A tryptophan, the bulkiest of side chains, sits in a loop near the end of our target, a bacterial cupin type-2 domain-containing protein. That loop, other loops, several strand residues and a helical glutamate make up the site for a nanobody binder.

Target: MLTKFALADEAAGLTEFWSQRVLAAANGNLLKVAKGTRSTHWHSHDDQDETFVLLYGRMTIQLRDGDVPLTPGDLLVIPRGVEHCPRVDGDEAHFLLIGPDVTSTAAGGKPDWSALPADDGAAQAGA

Starting nanobody: EVQLVESGGGLVQAGGSLRLSCVASGITSHLLMMAWYRQPPGNERDWVATILEDKAKYADSVKGRFTVSRDNAKNTLYLQMNSLEPEDTATYYCWDDYHQIWGQGTLVTVSS

Numbering runs sequentially along each chain, without an antibody scheme. All structures here are computed, as is every verdict on whether a mutation helps, harms or preserves binding. Each step mutates the working design, the best nanobody so far, and is compared with it.

## Step 1: CDR1 and CDR2

What happens with M to F at position 33, L to F at position 52 and K to E at position 57?

Result: The variant ranks lower. M33 rests against target V22, L52 touches target L30, and K57 forms a salt bridge with target D101. The variant cannot be placed reliably. Larger rings may crowd the surface and glutamate may repel D101, but the effects cannot be separated.

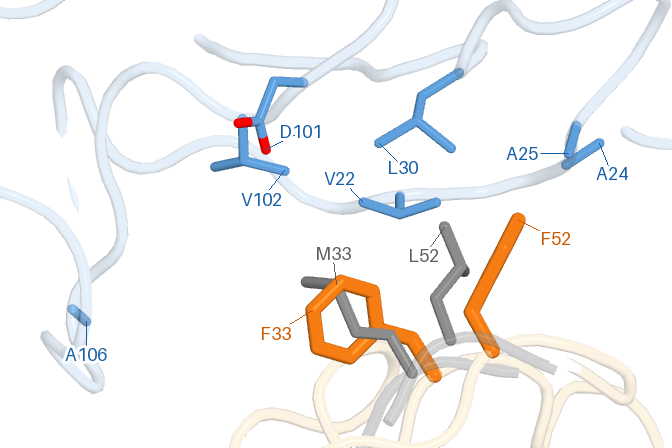
Close-up of M to F at 33 and L to F at 52 near target V22 and L30, with old side chains gray, new ones orange and target residues blue. Here and below, any dashes link polar atoms that lie close in one sampled model; a bond that most other predictions lack is treated as absent in the text.

## Step 2: Position 98

How does Y to D at position 98, in CDR3, fare?

Result: The predicted effect is negative. Y98 lies against target E10, R21 and L23, hydrogen bonds to E10, and bonds to R21 through its backbone. With aspartate, the pose is uncertain. Losing the ring and bringing negative charge toward E10 are both plausible costs.

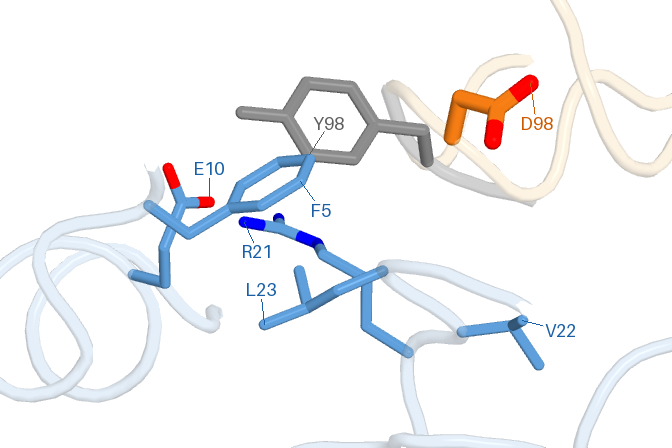
Y to D at 98, overlaid on the earlier pose, near target E10, R21 and L23.

## Step 3: CDR1 and CDR3

What about L to I at position 32, D to A at position 97 and Y to V at position 98?

Result: This combination scores below the working design. L32 touches target A24, and D97 hydrogen bonds to the target backbone at V22. No dependable pose emerges. Alanine lacks a polar tip and valine lacks tyrosine's reach, so either could contribute.

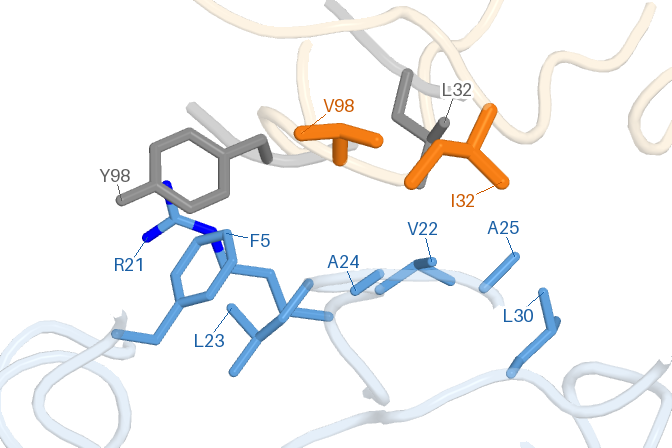
L to I at 32 and Y to V at 98 near target R21, L23 and A24.

## Step 4: Position 50

What does T to D at position 50, in CDR2, do?

Result: The ranking is essentially unchanged. T50 only grazes target A106 and A107, while D50 finds no lasting partner and the pose moves. There is apparently little to lose here. Threonine stays.

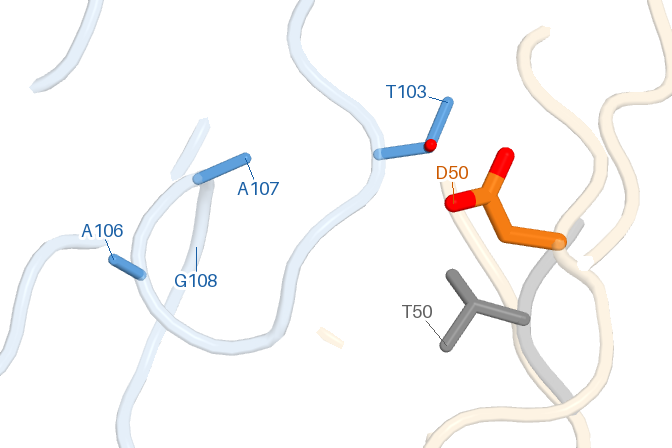
T to D at 50 near target A106 and A107.

## Step 5: Position 97

How does the calculation treat D to N at position 97?

Result: The modelled interface improves. The nanobody settles differently, and N97 keeps the hydrogen bond to the target backbone at V22, adds bonding to the backbone at Q20, and packs against V22. Asparagine is neutral and can both donate and accept hydrogen bonds, which probably suits exposed backbone. N97 joins the working design.

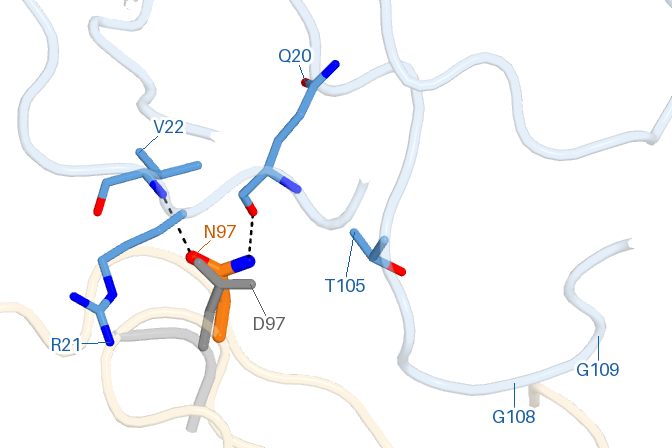
D to N at 97 near target Q20, R21 and V22.

## Step 6: Positions 30 and 97

What follows from H to I at position 30 and N to W at position 97?

Result: The variant ranks far lower. In the working design, CDR1's H30 leans on target T3 and F5, while N97 bonds to target backbone. The new pose is unresolved. Tryptophan may be too large for asparagine's place, though isoleucine could share the blame.

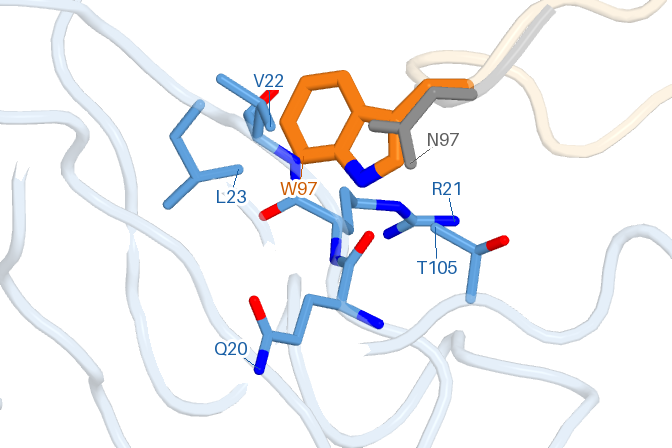
N to W at 97, overlaid on the earlier pose, near target Q20 and V22.

## Step 7: Positions 95 and 98

How do W to H at position 95 and Y to W at position 98 fare together?

Result: The calculation disfavors them. H95 loses the packing that W95, in CDR3, has with target T105 and A107. W98 still covers target F5, E10, R21 and L23 and keeps its backbone bond, but loses the hydrogen bond to E10. As the pose shifts, nanobody Q100 bonds to the target backbone at Q20 and H30 leaves target T3. Either mutation may be costly.

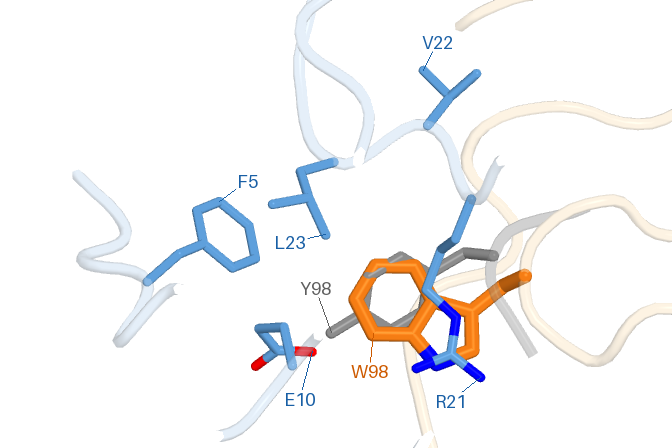
Y to W at 98 near target F5, E10, R21 and L23.

## Step 8: Position 97

What is the effect of N to S at position 97?

Result: The modelled interface deteriorates sharply, and the pose becomes unreliable. Serine is also neutral and polar, but may be too short to span the target backbone at Q20 and V22 as asparagine does.

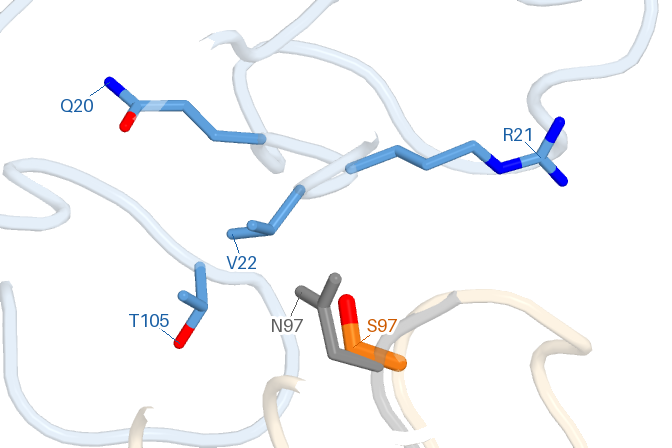
N to S at 97 near target Q20 and V22.

## Step 9: Position 95

What about W to N at position 95?

Result: It scores below the working design. W95 lies against target T105 and A107, whereas N95 holds no persistent contact. Histidine loses these contacts too, suggesting that this target loop needs a broad side chain to reach it.

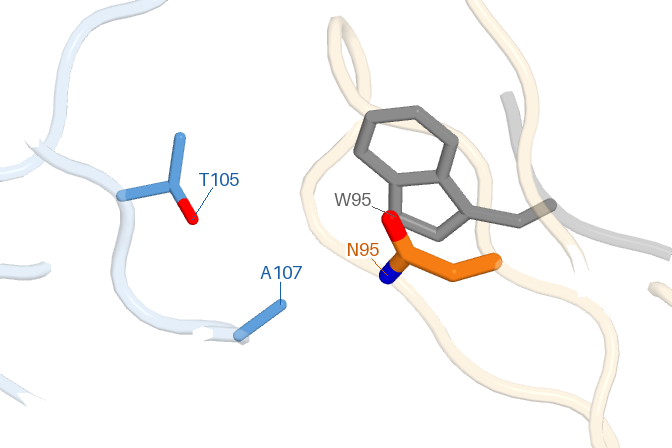
W to N at 95 near target T105 and A107.

## Step 10: Position 32

Where does L to N at position 32 rank?

Result: The two designs are roughly level. L32 packs against target V22 and A24, while N32 merely brushes V22 and L23. The pose moves, and nanobody H30 loses target T3. These losses do not explain the tie. Leucine stays.

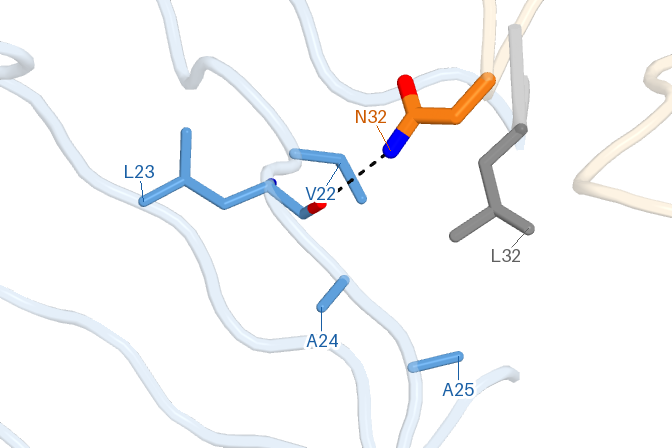
L to N at 32 near target V22, L23 and A24.

## Step 11: Positions 32, 97 and 98

What comes of L to M at position 32, N to T at position 97 and Y to L at position 98?

Result: The predicted effect is strongly negative. The original residues line target Q20 through A24, and their replacements yield no trustworthy pose. Threonine lacks the amide and leucine cannot hydrogen bond to target E10, but no individual cause is isolated.

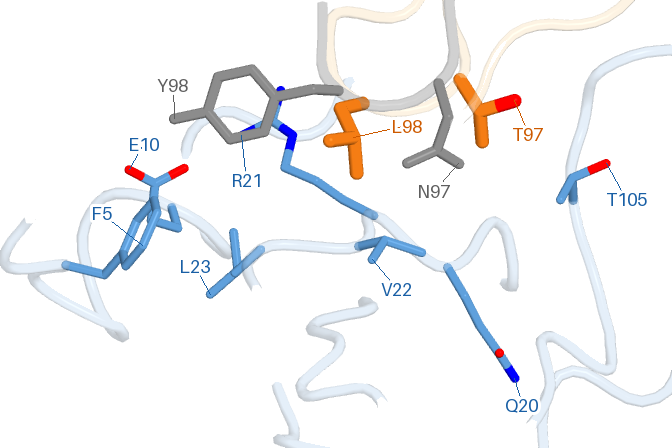
N to T at 97 and Y to L at 98, overlaid on the earlier pose, near target E10, Q20 and V22.

## Step 12: Positions 56 and 57

How does CDR2 respond to A to L at position 56 and K to A at position 57?

Result: The pair is favored by the calculation. Position 56 has no steady target contact before or after. Position 57 trades its salt bridge with target D101 for packing against W113, the target's loop tryptophan. A methyl group may fit well beside that ring, though leucine could help indirectly. Both mutations are kept.

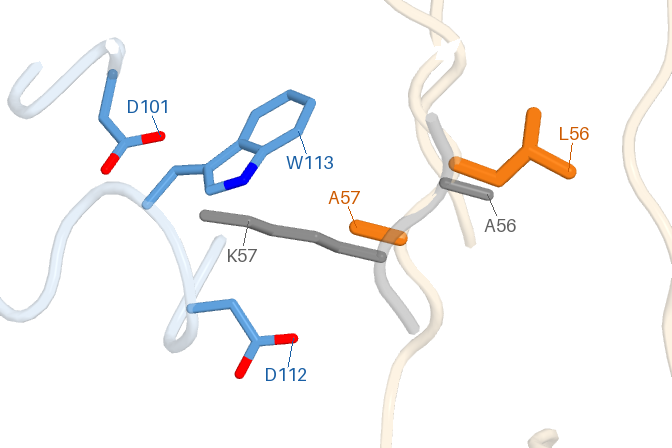
A to L at 56 and K to A at 57 near target D101 and W113.

## Step 13: Position 55

What does K to F at position 55, also in CDR2, bring?

Result: The variant ranks lower. K55 forms a salt bridge with target D101 and lies along W113, while F55 sustains neither contact. Lysine's hydrocarbon stem and charged tip seem to suit this pairing of ring and acid.

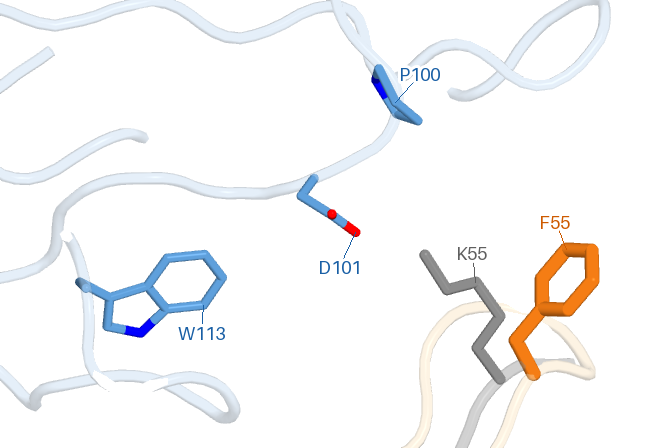
K to F at 55 near target D101 and W113.

## Step 14: Position 100

How is Q to H at position 100, in CDR3, judged?

Result: The modelled interface deteriorates. Q100 hydrogen bonds to target S19, but H100 rests against target E16 instead, and nanobody W95 loses touch with target T105. The flexible amide probably reaches S19 more easily than the ring.

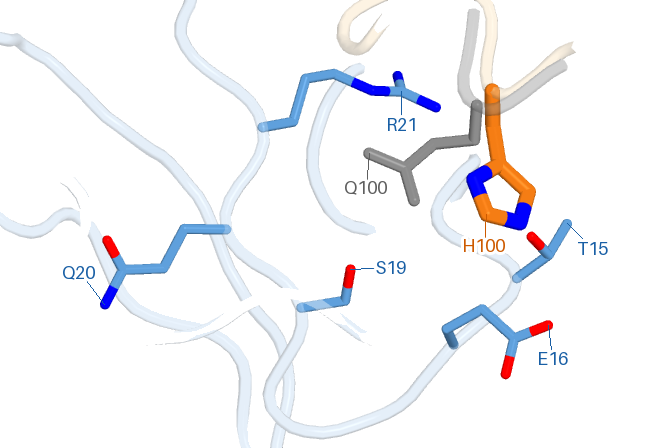
Q to H at 100 near target E16 and S19.

## Step 15: Positions 29, 30 and 99

What happens with S to K at position 29, H to R at position 30 and H to Y at position 99?

Result: The variant scores above the working design. In CDR1, K29 reaches target F5 where serine had no stable contact, while R30 gives up histidine's packing on T3 and F5. Position 99, in CDR3, remains without a steady partner. Elsewhere, nanobody E53 meets target A25, and Q100 bonds to the target backbone at S19. Credit cannot be divided, and all three carry forward.

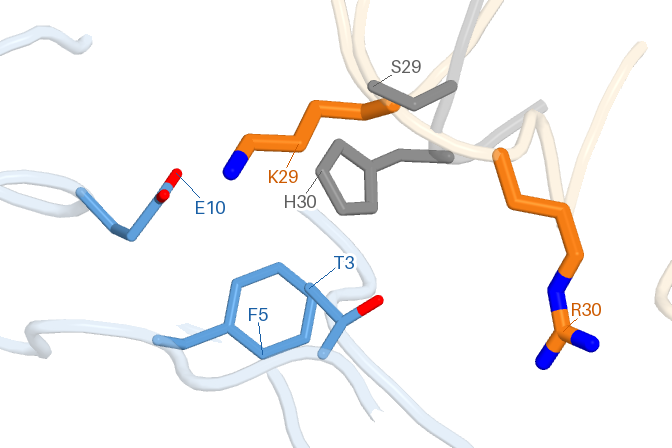
S to K at 29 and H to R at 30 near target T3 and F5.

## Step 16: Positions 32 and 57

What about L to K at position 32 and A to M at position 57?

Result: The calculation strongly disfavors this pair and cannot settle on a pose. L32 normally meets target V22 and A24, and A57 meets target W113. Charge beside a nonpolar patch or crowding at the tryptophan could be responsible.

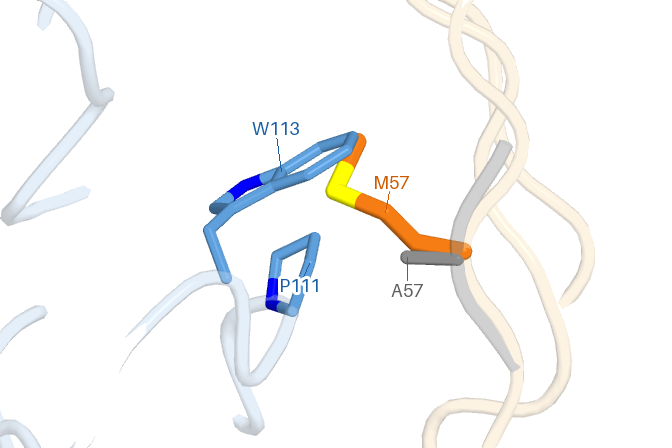
A to M at 57, overlaid on the earlier pose, near target P111 and W113.

## Step 17: Positions 32, 55 and 98

How do L to H at position 32, K to I at position 55 and Y to Q at position 98 fare?

Result: They score far below the working design, with no reliable placement. Isoleucine cannot reproduce K55's salt bridge to target D101 or its hydrogen bond to the backbone at P100. L32's nonpolar packing and Y98's ring go too, so the cost may be shared.

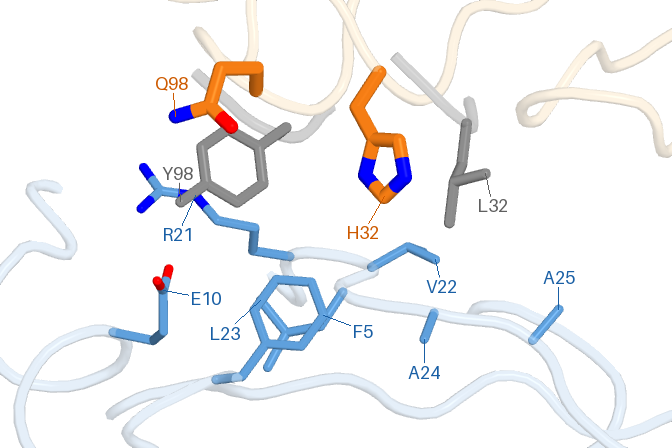
L to H at 32 and Y to Q at 98 near target E10, R21 and A24.

## Step 18: Positions 50 and 98

What follows from T to M at position 50 and Y to D at position 98?

Result: The variant ranks much lower, and its pose is uncertain. T50 by now packs against target P111 and W113, where methionine might crowd. Aspartate, already disfavored alone, again removes the ring beside target E10, R21 and L23.

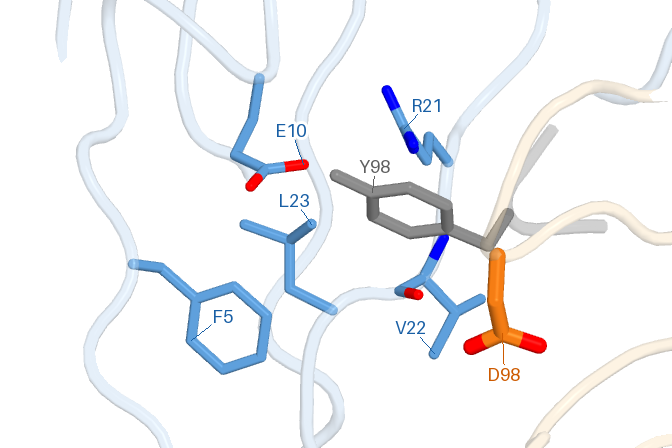
Y to D at 98 near target E10, R21 and L23.

## What this target wants

The best design comes from step 15 and carries K29, R30, L56, A57, N97 and Y99. It ranks far above the start, with moderate confidence in its predicted interface.

Final nanobody: EVQLVESGGGLVQAGGSLRLSCVASGITKRLLMMAWYRQPPGNERDWVATILEDKLAYADSVKGRFTVSRDNAKNTLYLQMNSLEPEDTATYYCWDNYYQIWGQGTLVTVSS

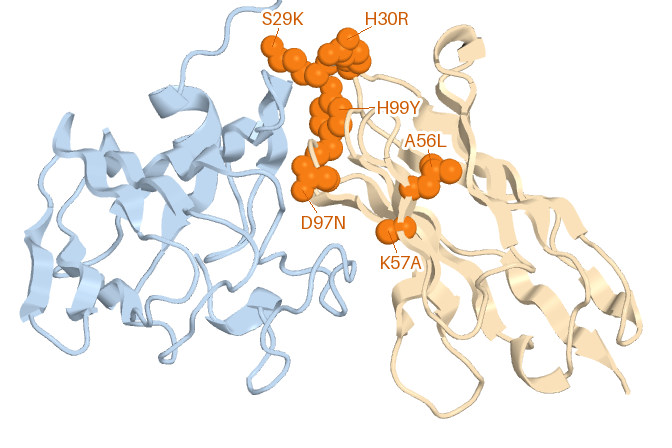
The final complex, target pale blue and nanobody pale orange, with side chains that differ from the start as orange spheres.

In CDR3, the predictions favor asparagine at 97 for the target backbone at Q20 and V22, and tyrosine at 98 for target E10, R21 and L23. They also prefer a broad ring at 95 against target T105 and A107, and glutamine at 100 for target S19.

In CDR2, they favor lysine at 55, joining target D101 and W113, with T50, L52 and A57 also meeting that tryptophan. Alanine at 57, like K29 against target F5, has support only in combination. Nanobody L32 covers target V22 and A24, though asparagine ranks similarly, and framework residues Y37, W47 and W102 meet the target loop between A107 and P111.

The calculations argue against shortening the amide at 97, placing an acid at 98, shrinking the ring at 95, or replacing the charge at 55 or the amide at 100 with a ring.